# Nanobody mutations against heat shock protein HspQ

The target is heat shock protein HspQ from Alphaproteobacteria.

Target sequence: MESAKFGIGERVVHRLFKFSGIIIDVDPEFNNDEQWWLSIPAEIRPKKQQPFYHLLAMNGDESYKAYVSEQNLLIDHNHMPFEHPDLEDYFEITNDGDLVLIDQSYN

Starting nanobody, numbered sequentially like the target, not by an antibody scheme: QVQLVETGGGLVQPGGSLRLSCTASGFNFSNRPVTWYRQAPGKQRELVAVITGDGSKTNYTDSVRGRFTISRDNTKNMVYLQMNSLKPEDTAVYYCNVYEVLSWGQGTQVTVSS

Co-folded model of the target and the binder:
Amino acid sequence: MESAKFGIGERVVHRLFKFSGIIIDVDPEFNNDEQWWLSIPAEIRPKKQQPFYHLLAMNGDESYKAYVSEQNLLIDHNHMPFEHPDLEDYFEITNDGDLVLIDQSYN
Amino acid sequence: QVQLVETGGGLVQPGGSLRLSCTASGFNFSNRPVTWYRQAPGKQRELVAVITGDGSKTNYTDSVRGRFTISRDNTKNMVYLQMNSLKPEDTAVYYCNVYEVLSWGQGTQVTVSS
């Protein structure tokens, strides 16, 4: 099993729809329901056997959460700060501007 | 910020028609595929219809083909489901969903009964 190309806290952009995002979780392969996968038009339907990423996503001022296959993501080389209303729910921001995941295992 | 909103449901007699609408506040989905699903009591959610981002291709589950039409108006950020020749088995909560978006709306209830 190959390791995922991208890691939690990395900034990515969708190759087709051009929205940007910060990774908050990684599934080693598709881990959502079958009907969701089948609803994807066949010509853009990704392989299940690759990493899928949970993103805090932005498209202009529009914020949401997304679930995106590795084949559809590229590194986002934009150096401007990534702003998302939920960002600090998942990360602390270091003095250098790096994102450090808050430990979600606390009860 | 993203809130999917389904409207247009209601009570209708068999053979009647309804038009459902799907939009989102705070999110432009005009370049994204959109899918209508439905869920009847005691059943799993099932795919009804799908439309590509530019509206050029559509597909339907067999039980609705020829009766339902999915369409979109990207200038208004809207997707529609025109439902004709409604049957009691079409009774369900109808949901729209945008490709790769993890948010679901509350849905809109369609009830087909005399």

All structures and binding effects described here are computed, and none is measured.

## p.Phe27Asn, p.Glu100Pro and p.Ser103Asp

In the starting nanobody, the first template, CDR1 residue Phe27 rests on target Tyr64. In CDR3, Glu100 hydrogen-bonds to target His14, pairs backbones with Tyr67 and touches Val68, while the binder's Ser103 has no stable contact.

Computed binding goes up sharply, and this mutant becomes the template. Asn27 meets target Glu62, and Asp103 hydrogen-bonds to the backbone of target Lys65. Pro100 loses the His14 bond but adds target Phe17, Phe19 and Trp36. A nonpolar ring plausibly suits this aromatic patch better than a carboxylate, although any of the mutations could contribute.

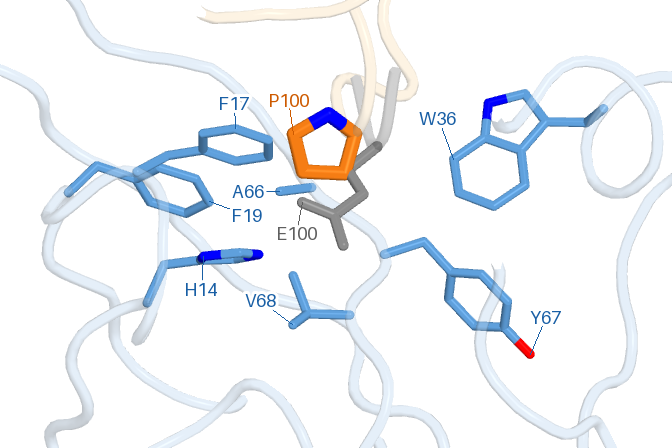
The p.Glu100Pro site, with the old side chain gray, the new one orange and target residues, including His14, Phe17, Phe19 and Trp36, blue. The close-ups each come from a single predicted structure, whose polar contacts are dashed; the discussion ignores those that don't recur across predictions.

## p.Asn31Ile and p.Tyr99Trp

Asn31 in CDR1 only grazes target Phe17, whereas Tyr99 in CDR3 sits against target Phe17, Trp36, Ile40 and Ile44.

The pair is computed to be strongly unfavorable, and no reliable binding geometry emerges. The larger indole may not fit the space that tyrosine occupies.

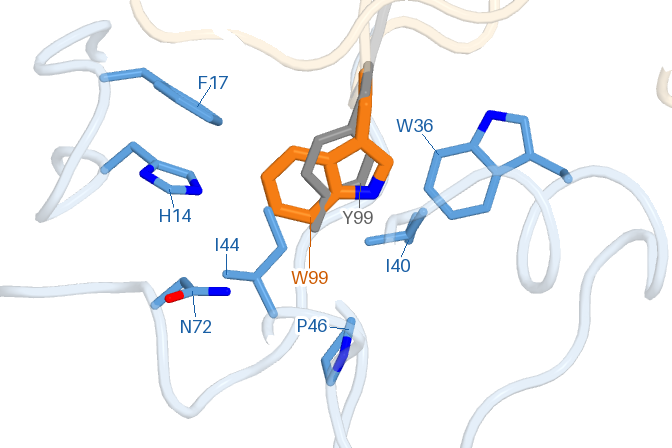
The p.Tyr99Trp site among target Phe17, Trp36, Ile40 and Ile44.

## p.Asn27Asp, p.Pro33Val and p.Asp103Gln

Asn27 touches target Glu62, Pro33 in CDR1 lies against target Pro41 and Ile44, and Asp103 bonds to the backbone of target Lys65.

Computed binding goes down steeply. Asp27 scarcely reaches Glu62, possibly because like charges repel, and Val33 loses Ile44. Gln103 keeps the backbone bond and adds target Tyr64, which makes the CDR1 mutations the likelier cause.

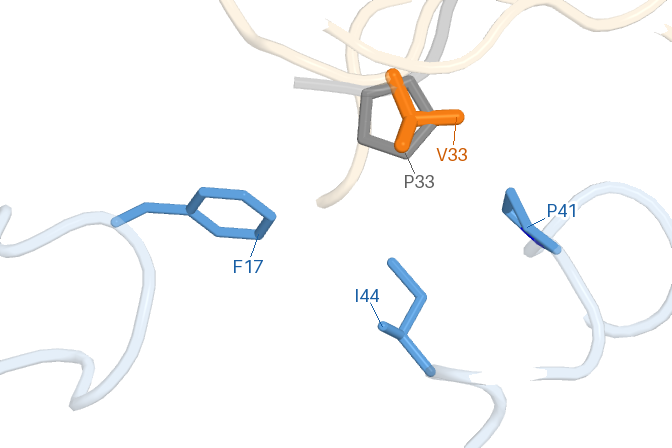
The p.Pro33Val site beside target Phe17, Pro41 and Ile44.

## p.Asn28Val and p.Leu102Asp

Asn28 in CDR1 brushes target Asn59. Leu102 in CDR3 pairs backbones with target Lys65 and lies along Lys65, Ala66 and Tyr67.

The mutant is computed to be favorable and becomes the template. Val28 contacts target Glu62, and binder Arg32 gains target Phe19. Asp102 keeps the backbone pairing but packs only against Ala66, so the benefit may come from CDR1.

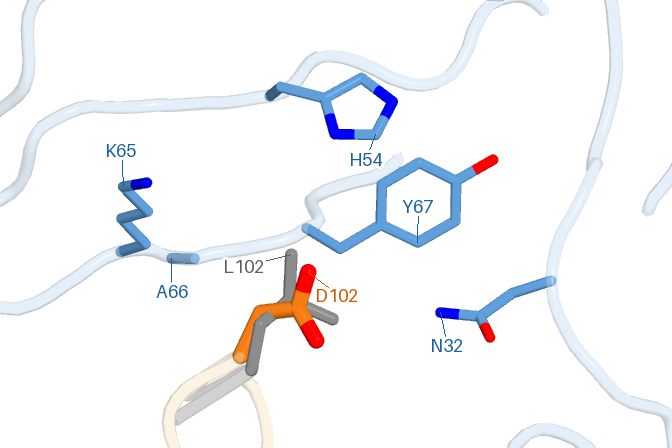
The p.Leu102Asp site along target Lys65, Ala66 and Tyr67.

## p.Pro33Leu, p.Thr35Ile and p.Tyr99Phe

Pro33 contacts target Pro41 and Ile44, and Thr35, also in CDR1, touches target Ser39. Tyr99 occupies the target's hydrophobic cluster of Phe17, Trp36, Ile40 and Ile44.

Computed binding goes down greatly, and the nanobody cannot be placed with confidence. Crowding by the larger CDR1 side chains and loss of the tyrosine hydroxyl are both possible causes.

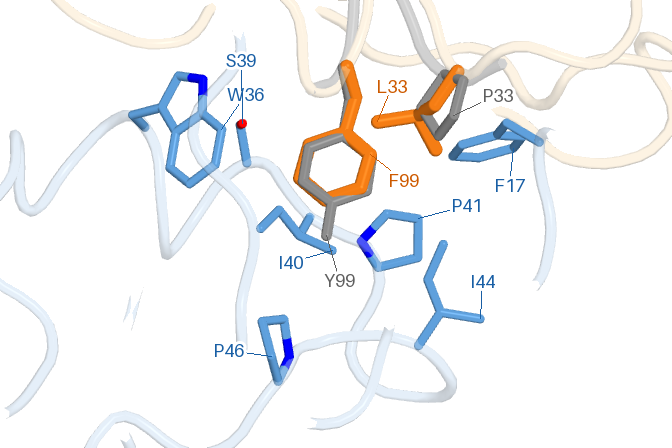
The p.Tyr99Phe and p.Pro33Leu sites with target Phe17, Trp36, Pro41 and Ile44.

## p.Asn27Phe and p.Asp102Leu

Both mutations restore starting residues. In the template, Asn27 now hydrogen-bonds to target Asn59, while Asp102 pairs with target Lys65 and touches Ala66.

The combination is computed to be highly unfavorable. Leu102 recovers its broader packing, and Phe27 rests on target Glu62 and Tyr64. However, the Asn59 bond disappears, and binder Ser25 and Val28 lose their contacts with Glu62. A bulky ring at position 27 probably disturbs this polar network.

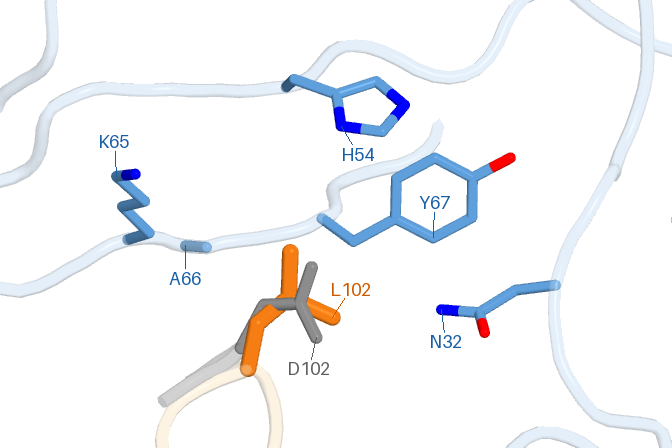
The p.Asp102Leu site beside target Lys65, Ala66 and Tyr67.

## p.Lys57Arg and p.Tyr99His

Lys57 in CDR2 forms a salt bridge with target Glu43, and Tyr99 sits in the target's hydrophobic cluster.

Computed binding goes down. Arg57 preserves the salt bridge, but His99 no longer reaches target Ile44. The smaller, more polar ring likely fills the site less well.

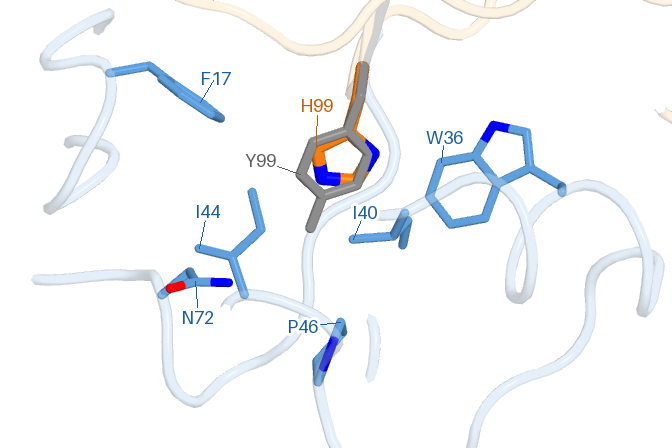
The p.Tyr99His site with target Phe17, Trp36, Ile40 and Ile44.

## p.Asn27Thr and p.Thr52Trp

Asn27 bonds to target Asn59, and Thr52 in CDR2 touches target Pro41.

For this mutant, computed binding goes down sharply. Thr27 keeps the bond and adds one from its backbone to target Glu62, while Trp52 spans target Pro41 and Glu43. These gains do not explain the result, though binder Pro33 loses target Ile44, hinting that the indole displaces its neighbors.

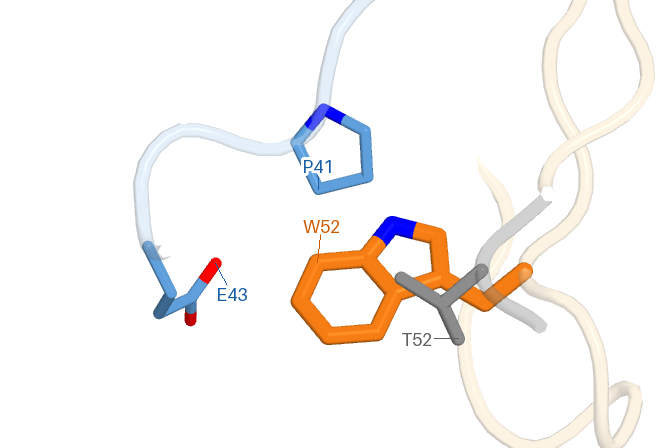
The p.Thr52Trp site next to target Pro41 and Glu43.

## p.Val101Ile and p.Asp102Leu

Val101 in CDR3 leans on target Tyr64. Asp102 pairs with target Lys65 and touches Ala66.

Computed binding goes up, and both mutations enter the template. Ile101 stays on Tyr64, Leu102 again covers target Lys65 to Tyr67, and binder Pro100 regains target Trp36. Fuller nonpolar packing is the likely benefit. Because p.Asp102Leu appears here too, its earlier poor showing probably reflects the accompanying p.Asn27Phe.

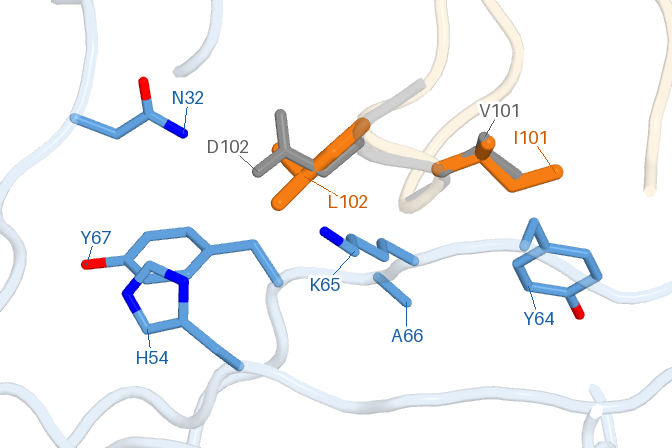
The p.Asp102Leu and p.Val101Ile sites along target Tyr64, Lys65, Ala66 and Tyr67.

## p.Gly26Ala, p.Tyr99Phe and p.Asp103Gly

Gly26 in CDR1 skims target Asn59 and Glu62, and Tyr99 fills the hydrophobic cluster. Asp103 touches target Tyr64 and bonds to the Lys65 backbone.

The set is computed to be very unfavorable. Neither Ala26 nor Gly103 holds a lasting contact, and binder Ser25 loses its bond to Glu62. Phe99 keeps the tyrosine's packing partners, so the lost hydrogen bonds may matter more, although a role for the hydroxyl cannot be excluded.

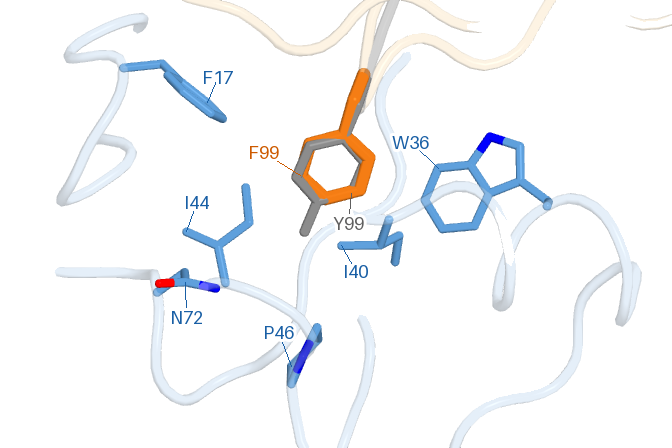
The p.Tyr99Phe site among target Phe17, Trp36, Ile40 and Ile44.

## p.Arg32Phe and p.Asp103Leu

Arg32 in CDR1 lies against target Phe17 and Phe19 and hydrogen-bonds to Asn59 and Tyr64. Asp103 engages target Tyr64 and Lys65.

Together the mutations are computed to be unfavorable. Phe32 retains the aromatic contacts without the hydrogen bonds, and Leu103 finds no stable partner. Nonpolar side chains apparently cannot replace the polar contacts at one or both positions.

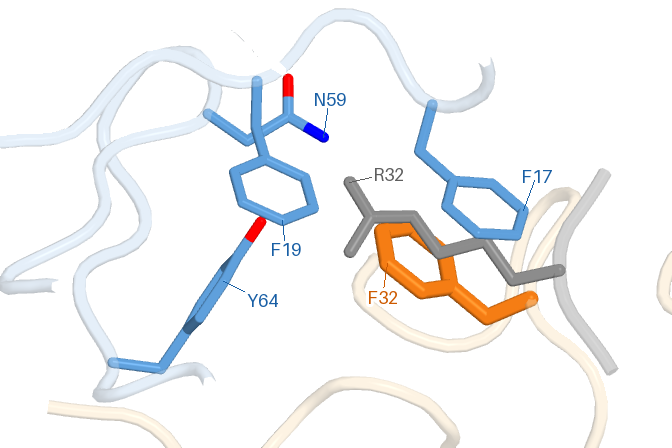
The p.Arg32Phe site with target Phe17, Phe19, Asn59 and Tyr64.

## p.Asn31Thr and p.Tyr99Asp

Asn31 makes marginal contact with target Phe17, part of the cluster around binder Tyr99.

Computed binding goes down by a wide margin, leaving the bound arrangement uncertain. A short carboxylate at position 99 would both underfill the hydrophobic site and bring charge into it.

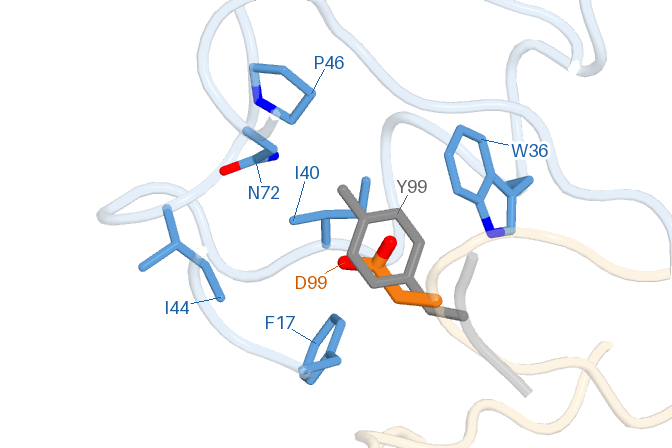
The p.Tyr99Asp site beside target Phe17, Trp36, Ile40 and Ile44.

## p.Tyr99Lys and p.Asp103Asn

Tyr99 contacts the same cluster, while Asp103 meets target Tyr64 and the Lys65 backbone.

This mutant is computed to be strongly unfavorable and yields no dependable model of the complex. Lysine's charge and lack of a ring probably suit the cluster poorly, though the effect of Asn103 cannot be separated.

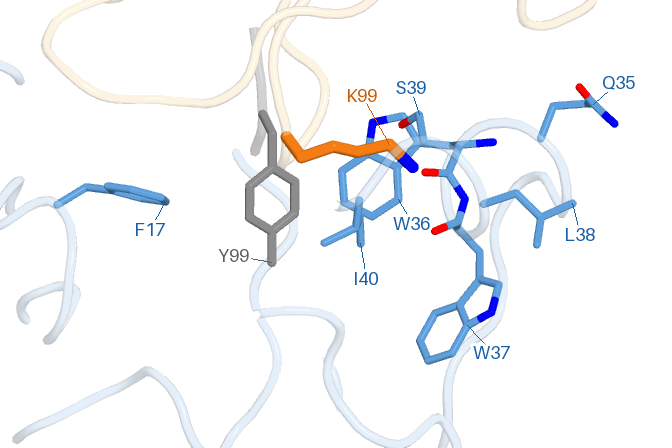
The p.Tyr99Lys mutation laid onto the template's pose, with target Phe17, Trp36, Ser39 and Ile40.

## p.Tyr99Leu and p.Pro100Leu

Tyr99 reaches target Phe17, Trp36, Ile40 and Ile44. Pro100 contacts target Phe17, Phe19, Trp36 and Val68 and pairs backbones with Tyr67.

Computed binding goes down steeply. Leu99 retains only Phe17 and Ile40. Leu100 keeps the pairing and gains target His14 but loses Trp36 and Val68. The leucines seem unable to reproduce the fit of the rings, particularly against Trp36.

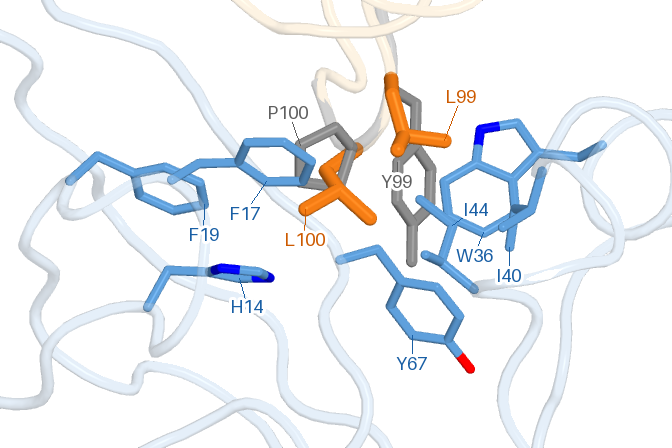
The p.Pro100Leu and p.Tyr99Leu sites with target His14, Phe17, Phe19, Trp36 and Ile40.

## p.Ile101Phe and p.Asp103Ser

Ile101 and Asp103 both touch target Tyr64, and Asp103 also bonds to the backbone of target Lys65.

The pair is computed to be unfavorable. Phe101 extends to target Phe19 and Ala66, while binder Arg32 loses Phe19 and its bond to Tyr64. Ser103 makes only glancing contact. Competition between Phe101 and Arg32, or the missing Lys65 bond, may outweigh the added packing.

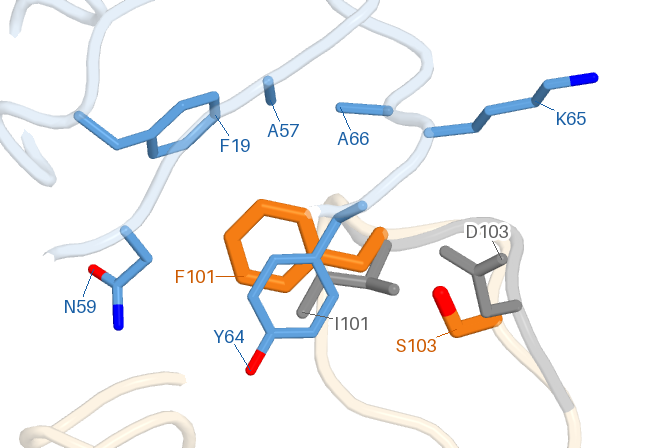
The p.Ile101Phe and p.Asp103Ser sites near target Phe19, Tyr64, Lys65 and Ala66.

## p.Gly26Ser, p.Thr35Tyr and p.Thr52Met

Gly26 grazes target Asn59 and Glu62, Thr35 touches target Ser39, and Thr52 rests on target Pro41.

With these mutations, computed binding goes down greatly. Ser26 meets Glu62, while Tyr35 and Met52 gain no new partners. Binder Pro33, Leu47 and Pro100 lose target Ile44, Leu38 and Phe17, respectively, suggesting that the added bulk props the surfaces apart.

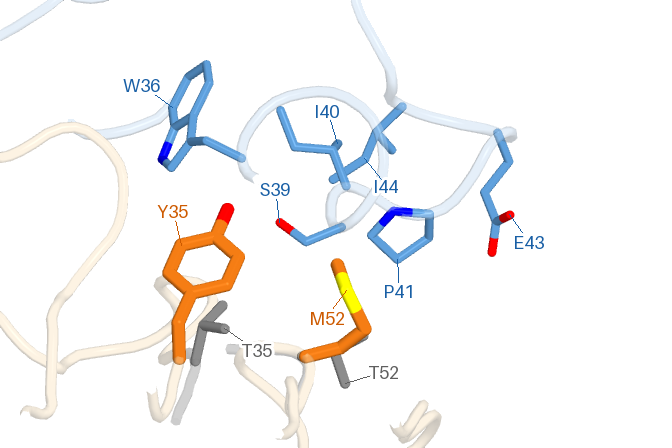
The p.Thr35Tyr and p.Thr52Met sites facing target Ser39, Ile40, Pro41 and Glu43.

## p.Pro100Leu and p.Leu102Ser

Pro100 sits in the aromatic patch and pairs with target Tyr67. Leu102 pairs with target Lys65 and covers Lys65 to Tyr67.

The mutant is computed to be highly unfavorable. Leu100 gains target His14 but loses Trp36, Val68 and the Tyr67 backbone bond, and Ser102 contacts only Lys65. CDR3 appears to loosen from the target strand.

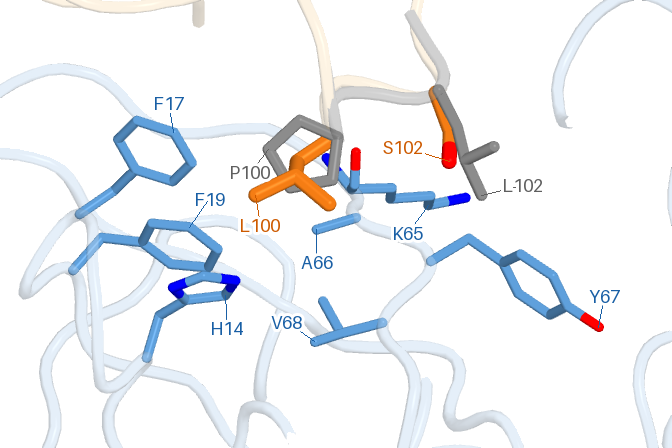
The p.Pro100Leu and p.Leu102Ser sites with target His14, Phe17, Phe19, Lys65 and Tyr67.

## p.Val28Phe and p.Ile101Leu

Val28 now touches target Asn59, and Ile101 leans on target Tyr64.

Computed binding goes down sharply. Both new side chains contact Tyr64, while binder Val2 loses its backbone bond to target Glu62, and binder Arg32 and Pro33 lose target Phe19 and Ile44, respectively. Crowding around Tyr64 may shift the nanobody, at a cost that a new bond from Tyr99 to target His14 does not offset.

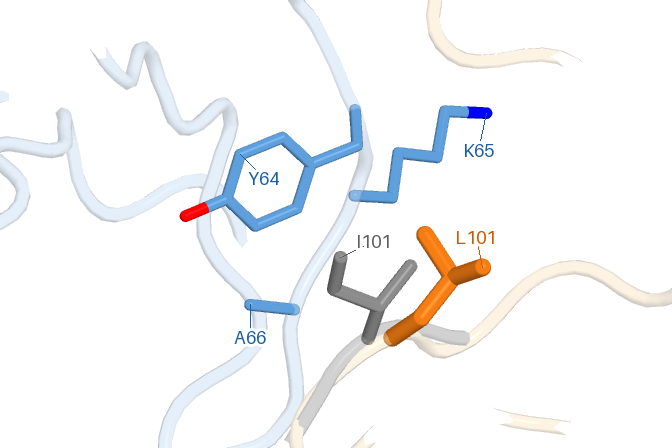
The p.Ile101Leu site beside target Tyr64, Lys65 and Ala66.

## p.Pro33Met and p.Leu102Asn

Pro33 nestles against target Phe17, Pro41 and Ile44, and Leu102 runs along target Lys65 to Tyr67.

The combination is computed to be very unfavorable, and its structure is too uncertain to assign contacts. Methionine may be too long and flexible for the proline's site, and asparagine offers less nonpolar surface than leucine.

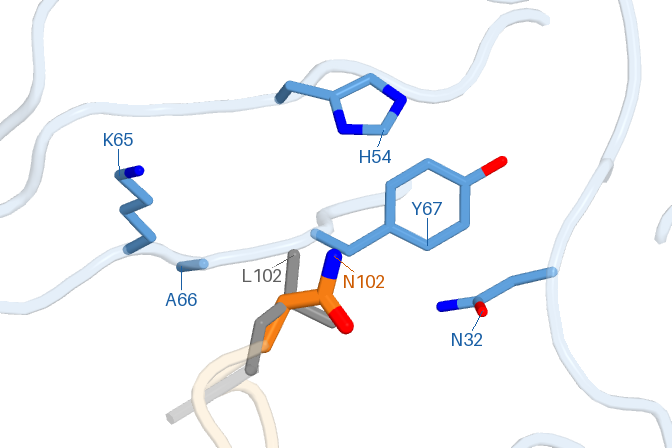
The p.Leu102Asn site along target Lys65, Ala66 and Tyr67.

## p.Phe27Asn, p.Asn28Val, p.Glu100Pro, p.Val101Ile and p.Ser103Asp combined

The best design is the last template, which carries these five mutations and the original Leu102. Its computed binding is far above that of the starting nanobody, and its interface is predicted with confidence.

Final sequence: QVQLVETGGGLVQPGGSLRLSCTASGNVFSNRPVTWYRQAPGKQRELVAVITGDGSKTNYTDSVRGRFTISRDNTKNMVYLQMNSLKPEDTAVYYCNVYPILDWGQGTQVTVSS

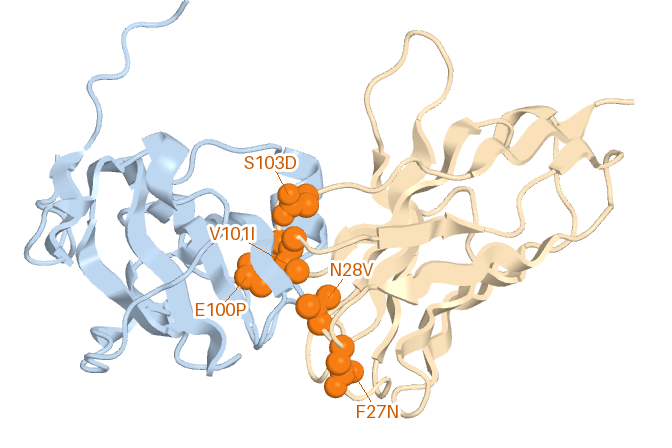
The final complex, with the target pale blue, the binder pale orange and side chains that differ from the start as orange spheres.

The predictions favor an interface built on binder positions 99 to 103, although no mutation is tested alone. Tyr99 and Pro100 present rings to the hydrophobic surface around target Phe17 and Trp36. The backbones of Pro100 and Leu102 pair with the target strand, where Ile101 and Leu102 add medium-sized aliphatic packing and Asp103 adds a hydrogen bond. Aspartate is also tolerated at 102.

In CDR1, the models prefer a small polar Asn27, a compact Val28, a rigid Pro33 and an Arg32 that both packs and hydrogen-bonds. They also favor small side chains at binder positions 35 and 52, facing target Ser39 and Pro41, and retain Lys57 opposite target Glu43.

Every mutant that replaces Tyr99, Pro100, Pro33 or Asp103 has lower computed binding. The predictions argue for keeping these residues and for avoiding charge at 99 and bulky aromatics at 27, 28, 35, 52 and 101, where any added contacts come with losses elsewhere.